# Editing a nanobody against E. coli peptidyl-prolyl isomerase C

The starting design is a 115-residue nanobody that sets all three CDR loops against Escherichia coli peptidyl-prolyl cis-trans isomerase C, an enzyme that isomerizes the peptide bond preceding proline. Every structure and outcome here is a computed prediction, untested by experiment.

Target sequence: AKTAAALHILVKEEKLALDLLEQIKNGADFGKLAKKHSICPSGKRGGDLGEFRQGQMVPAFDKVVFSCPVLEPTGPLHTQFGYHIIKVLYRN

Starting binder: QLQLVESGGGLVQAGGSMRLSCAASRNLDDFFMGWHRQAPGKQRELVAKIIGDVTYYADSVKGRFTISRDNTKNTVYLQMNSLKVEDTAVYYCAAQRGPAEGVYWGQGTQVTVSS

Predicted structure:
Amino acid sequence: AKTAAALHILVKEEKLALDLLEQIKNGADFGKLAKKHSICPSGKRGGDLGEFRQGQMVPAFDKVVFSCPVLEPTGPLHTQFGYHIIKVLYRN
Amino acid sequence: QLQLVESGGGLVQAGGSMRLSCAASRNLDDFFMGWHRQAPGKQRELVAKIIGDVTYYADSVKGRFTISRDNTKNTVYLQMNSLKVEDTAVYYCAAQRGPAEGVYWGQGTQVTVSS
């Protein structure tokens, strides 16, 4: 089964997600923004989700992780949890 | 691997209060937690959710119910105030590991609100 590792930010409001994505694209540190803003527990670890298998995440998240360009900040993705910013570090 | 056990349900008169507890078999630090309910003949519906420090509530319970968690006790609570007959349902604790697919459910606790 295919695997991936990714950094992640989850926020409740789309406007904040868009602002954070813009900052990251302009060179802001993903990990610091995750620690400051992400409501996901991974935020305490700079957004690091570690390695996970294809199919392990909710479908919309999984689709983005296994299709987006590696190392390119992607989002915002809307799910039942809020708005996600994702940076895939590698896929295997 | 995660077991959830609800307690605290029972019979209460309308206008009353009740606190539900959800005890987990392990640490909850990495989980999104929530309470759902299912009234007879209805679909299970979200009541409250807590993700990190951020809470979400169904409109029907906003201002009356409060979700909280104590990770040192591996426990999630639902404080229910100003109870109405329409709050009668089986209440389920739910846990979900971040954006991962799948939900761990408790077996539920009955709440019955009488007039």

Numbering runs sequentially along each chain, without an antibody scheme. In CDR3, binder P99 rests against target M57 and F61 and shares a backbone hydrogen bond with V58. Binder E101 pairs its backbone with target Q56, and binder Q96 lies against target F81.

In CDR1, binder F32 covers target L10, C40, P41 and F81, while binder D30 forms a salt bridge with target R45. CDR2 places I51, V54 and Y56 along the target's K12, I39 and F81, and binder K49 hydrogen-bonds to the backbone of target Q80. Each round edits the best design so far, the parent sequence.

## Round 1: I51->M and P99->V

With I51->M and P99->V introduced, predicted affinity holds steady. In CDR2, methionine touches target I39 and F81 just as isoleucine does. In CDR3, valine keeps the backbone bond to target V58 and the contact with F61, but trades M57 for F81. Binder E101 picks up target M57, while binder Y56 slips off target K12. Both edits preserve nonpolar character, which may explain the tolerance. Neither is kept.

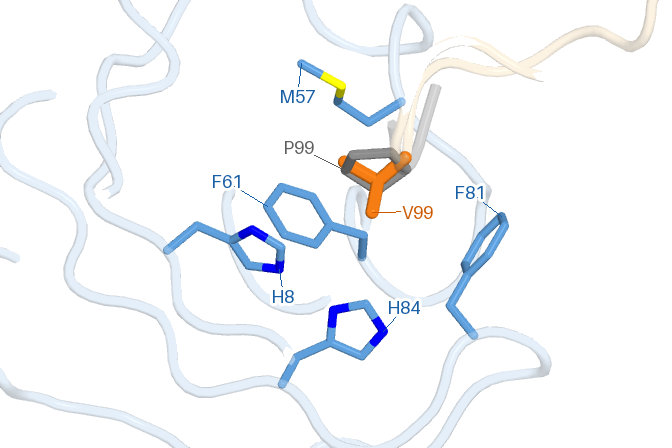
P99->V, with the old side chain gray, the new one orange, and target H8, M57, F61, F81 and H84 blue. These views use one predicted model apiece and draw its polar contacts as dashes; the text follows the consensus of the predictions, so the two can differ.

## Round 2: G98->P and E101->N

The change is G98->P with E101->N, and the modelled hold on the target is tighter. Glycine only grazes target F81, whereas proline lays its ring against it and may also stiffen CDR3. Asparagine keeps the backbone bond to target Q56 and settles against M57 and V58, a nonpolar patch that plausibly prefers a neutral neighbour.

Binder P99 also reaches target L49, though binder K49 loses its bond to target Q80 and binder V54 leaves target I39. Either edit could account for the gain, and both enter the parent sequence.

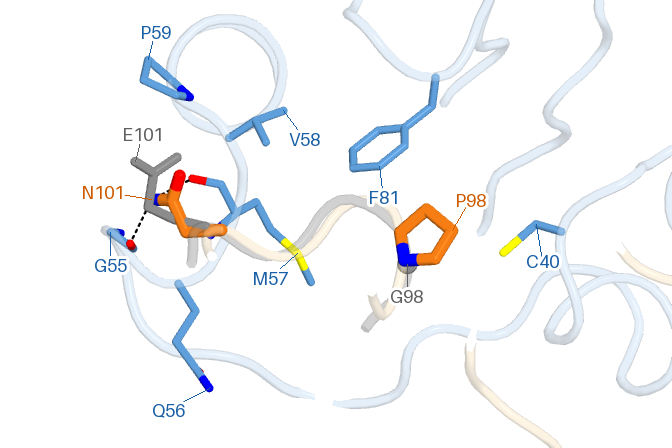
G98->P and E101->N beside target Q56, M57, V58 and F81.

## Round 3: Y56->N and A100->K

Honestly, the Y56->N, A100->K mutant looks like a wash in the prediction. In CDR2, asparagine replaces tyrosine's packing against target K12 with a hydrogen bond. In CDR3, lysine leans on target M57, which alanine only brushes. Binder R97, however, comes close to target R45, and repulsion between these positive charges may offset any benefit. The parent sequence stays.

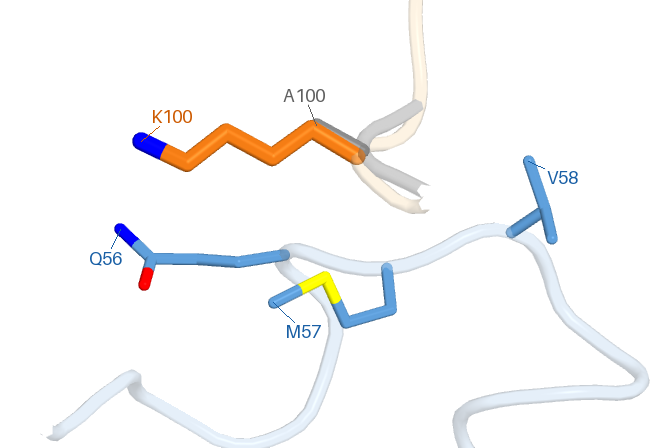
A100->K beside target Q56, M57 and V58.

## Round 4: P99->H and N101->Y

The variant with P99->H and N101->Y shows a large loss in computed affinity. In the parent sequence, P99 nests in a pocket formed by target H8, L49, M57, F61 and F81, and binder N101 lies along target Q56 to V58. The variant cannot be placed reliably, so its contacts are unknown. Both replacements are bulkier, and either might crowd CDR3 out of position. Both are dropped.

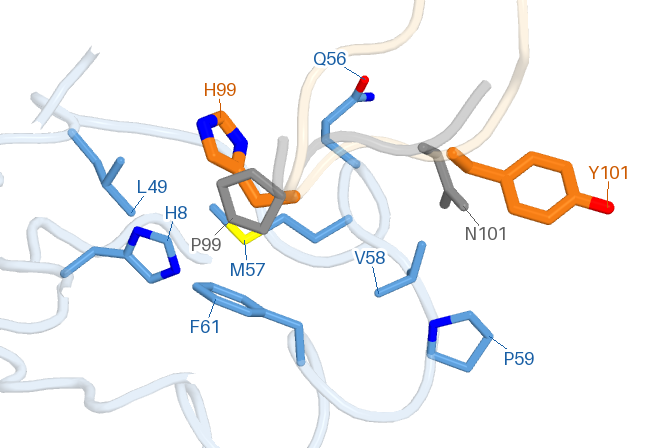
P99->H and N101->Y with target H8, L49, Q56, M57, V58 and F61.

## Round 5: Q96->G and P99->V

With Q96->G and P99->V, expected affinity sinks below that of the parent sequence. Glycine gives up glutamine's contact with target F81. Valine holds on to target M57, F61 and the V58 backbone, but misses H8, L49 and F81.

Binder P98 also leaves target F81, and binder F32 leaves target C40 and P41. New contacts from binder K49 to target Q80 and F81 apparently fail to compensate. Since valine is tolerated in round 1, the cost may come from glycine, or from valine fitting the edited loop less well. Neither edit is kept.

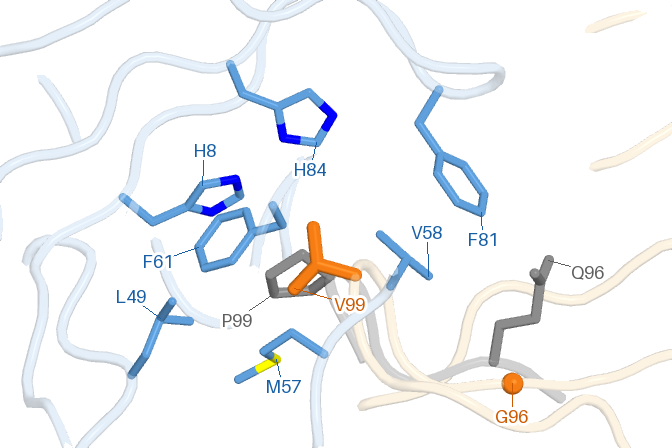
Q96->G and P99->V with target H8, L49, M57, F61 and F81.

## Round 6: F32->E and P99->Y

With F32->E and P99->Y introduced, predicted affinity falls sharply. Binder F32 ordinarily covers target L10, I39, C40, P41 and F81, a nonpolar surface where a carboxylate would be costly to bury. Tyrosine may also be too large for proline's pocket. No dependable binding geometry emerges to test either idea, and the parent sequence stands.

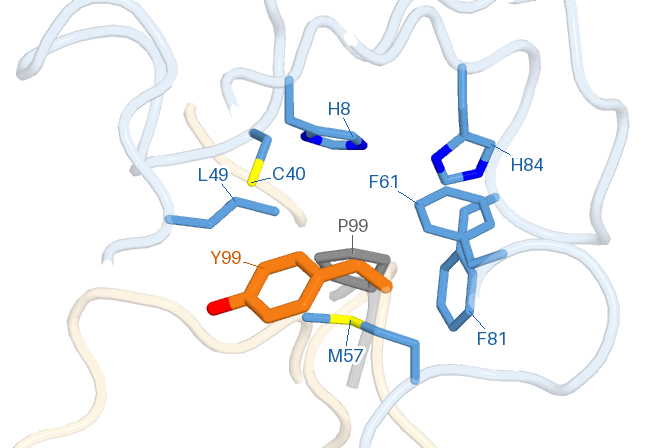
P99->Y with target H8, C40, L49, M57, F61 and F81.

## Round 7: I51->L and P99->H

Here the change is I51->L with P99->H, and the modelled hold is far looser. The original residues touch target I39 and the proline pocket respectively, but the variant has no trustworthy placement. Leucine is a conservative replacement, so suspicion falls on the larger, more polar histidine, shared with round 4. Both edits are discarded.

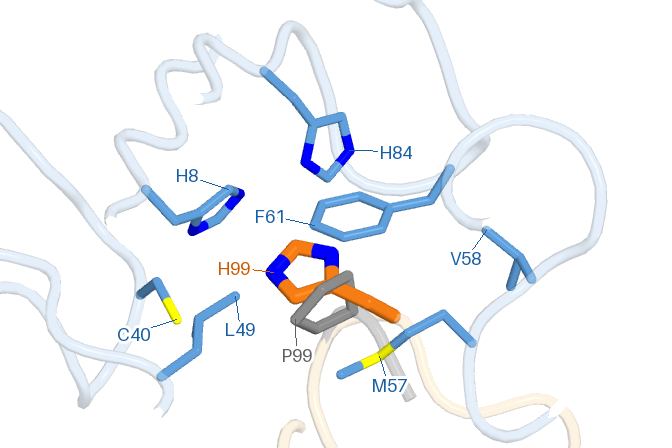
P99->H with target H8, C40, L49, M57, V58 and F61.

## Round 8: Y56->D and A100->R

The Y56->D, A100->R mutant looks like an improvement in predicted binding. Aspartate turns the packing contact with target K12 into a salt bridge. Arginine extends well beyond alanine, lying against target M57 and hydrogen-bonding to the backbone of L49.

Compared with the asparagine and lysine of round 3, this pair adds charge complementarity at one site and a bond to the target backbone at the other. Either could make the difference, and both edits are carried forward.

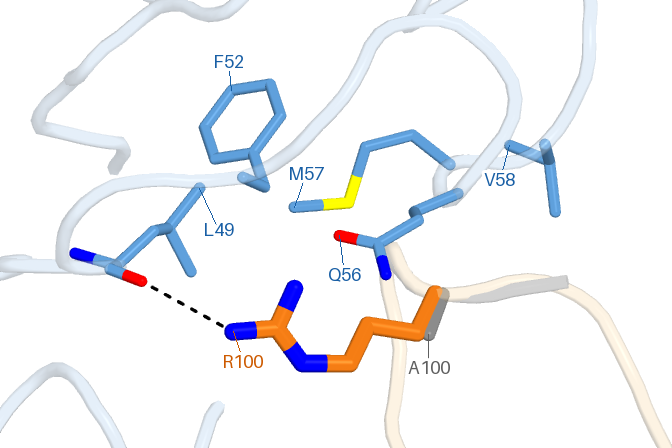
A100->R beside target L49, F52, Q56, M57 and V58.

## Round 9: P99->F and R100->F

The variant with P99->F and R100->F suffers a large loss in computed affinity. It replaces both the proline in the pocket and the arginine that bonds to target L49, and its position on the target is uncertain. Phenylalanine is nonpolar, so if position 99 is responsible, size or backbone shape probably matters as well as polarity. The parent sequence is unchanged.

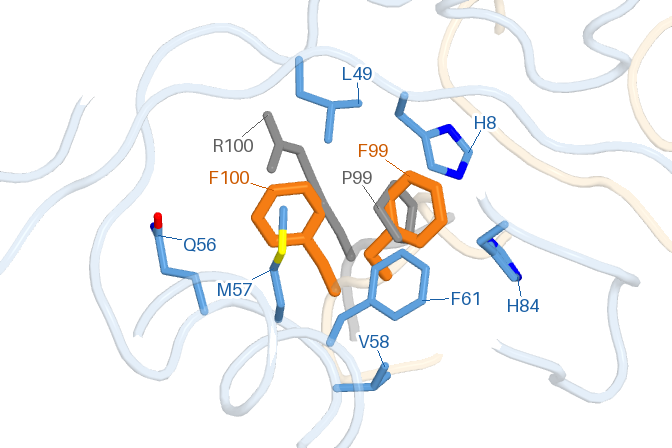
P99->F and R100->F with target H8, L49, Q56, M57 and F61.

## Round 10: L28->I and P99->H

With L28->I and P99->H, expected affinity drops far below that of the parent sequence. Binder L28, in CDR1, makes no consistent contact with the target, whereas P99 touches target H8, L49, M57 and F61. The new contacts cannot be read with confidence, but histidine is again the likelier cause. Neither edit survives.

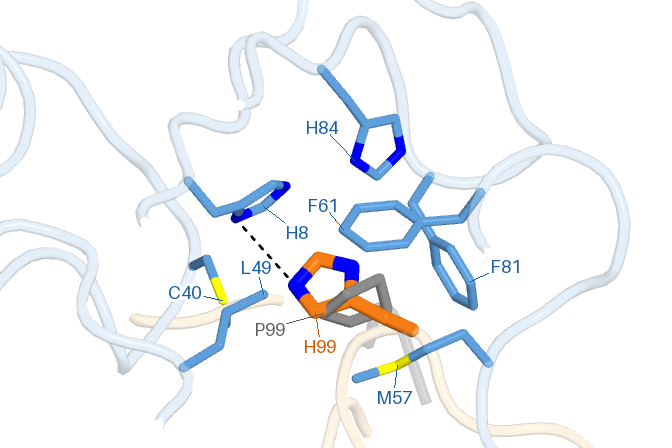
P99->H among target H8, L49, M57, F61, F81 and H84.

## Round 11: F32->E and P99->H

Once F32->E and P99->H are introduced, predicted affinity falls steeply. The pair removes the ring covering target L10, C40 and P41 along with the pocket proline, and no convincing arrangement results. Histidine accompanies large losses with other partners too, so this says little about glutamate itself. Both edits are set aside.

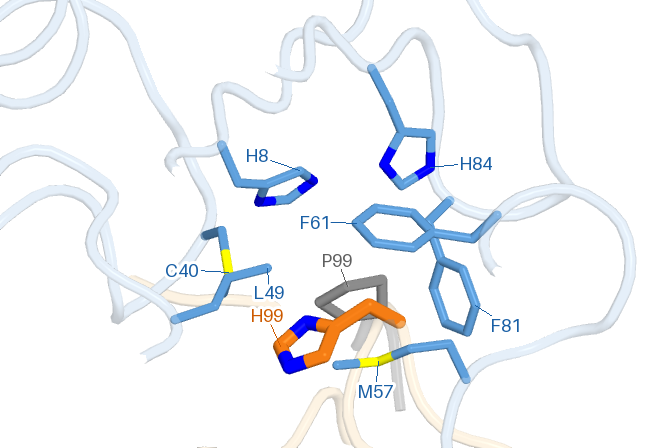
P99->H with target H8, C40, L49, M57 and F61.

## Round 12: F32->E and P99->Y

The change is F32->E with P99->Y again, now on the newer parent sequence, and the modelled hold is much looser. This time the contacts are readable. Glutamate abandons target L10, C40 and P41 for F81. Tyrosine keeps target L49, M57, F61 and the V58 backbone bond, exchanging H8 for C40.

Its neighbours fare worse: binder R100 loses target L49 and M57, and binder N101 loses its packing against M57. Accommodating the large ring seems to pry the loop away. Binder D29 gains a salt bridge to target K44, and binder K49 regains target Q80 but approaches the like-charged target K12. The edits are not kept.

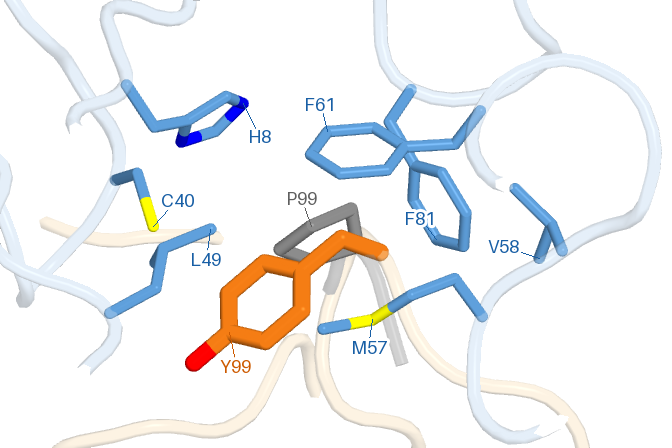
P99->Y among target H8, C40, L49, M57, V58 and F61.

## Round 13: D29->I and I51->L

Frankly, the D29->I, I51->L mutant looks level with the parent sequence in the prediction. Position 29 in CDR1 only skims target P41 with either side chain. Leucine at 51 eases off target I39, just brushing it and F81, while binder V54 gains contact with target K12. Neither edit is adopted, but the tolerance of leucine here strengthens the case against histidine in round 7.

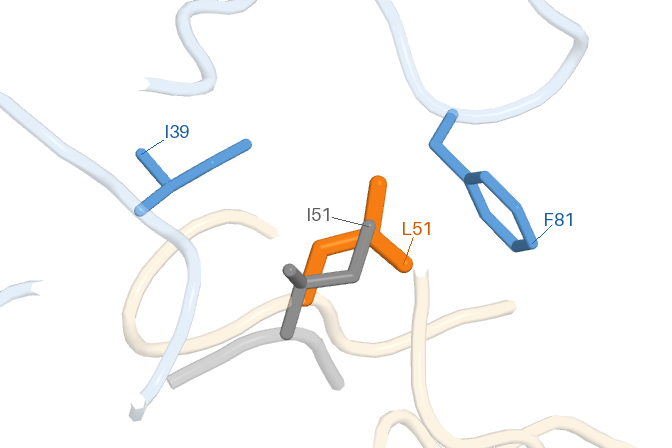
I51->L beside target I39 and F81.

## Round 14: F32->Q and R100->I

The variant with F32->Q and R100->I shows a gain in computed affinity. Glutamine lies against target F81 in place of phenylalanine's contacts with L10, C40 and P41. Isoleucine gives up the bond to target L49 but stays on M57, a natural partner for a nonpolar side chain.

Elsewhere, hydrogen bonds form from binder K49 to the target Q80 backbone and from the binder T55 backbone to target K12. Binder D30 loses its salt bridge to target R45, and binder N101 a hydrogen bond to the target M57 backbone. These mixed changes do not clearly explain the gain or favor one edit. Both are kept.

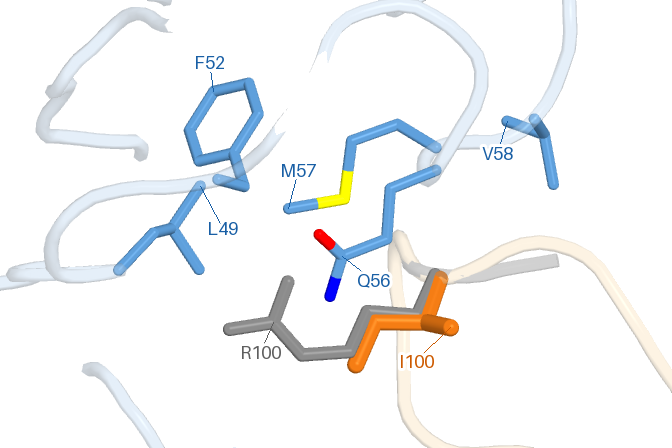
R100->I beside target L49, F52, Q56, M57 and V58.

## The resulting design

The best design overall carries F32->Q, Y56->D, G98->P, A100->I (by way of arginine) and E101->N. It is predicted to bind far better than the start, with moderate confidence in the interface.

Final binder: QLQLVESGGGLVQAGGSMRLSCAASRNLDDFQMGWHRQAPGKQRELVAKIIGDVTDYADSVKGRFTISRDNTKNTVYLQMNSLKVEDTAVYYCAAQRPPINGVYWGQGTQVTVSS

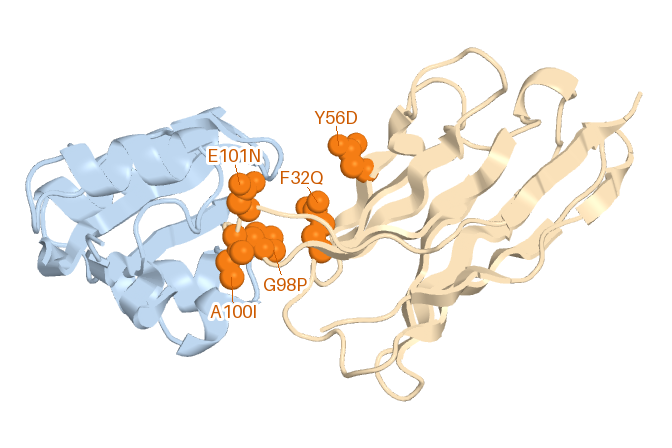
The whole final complex, with the target pale blue, the binder pale orange, and side chains that differ from the start as orange spheres.

## What this target wants

The predictions favor an interface built around CDR3. Binder P99 fills the pocket of target H8, L49, M57 and F61, with backbone bonds to target V58 and Q56 securing the loop. Binder Q96 and P98 rest on target F81. Position 100 appears to suit a side chain that reaches target M57, such as isoleucine or arginine, although lysine's contact brings no net gain in its pairing. At 101, the favored designs carry a compact, neutral asparagine.

The periphery looks more forgiving. Binder position 32 need not be aromatic, as glutamine serves, and position 51 accepts several nonpolar residues near target I39. Aspartate at 56 complements target K12, though that salt bridge is not among the final design's main contacts.

Above all, the predictions argue against histidine, tyrosine or phenylalanine at binder position 99. None is tested alone, but every variant carrying one fares far worse. Glutamate at 32, glycine at 96 and tyrosine at 101 are less certain liabilities, because each appears only alongside the loss of that proline.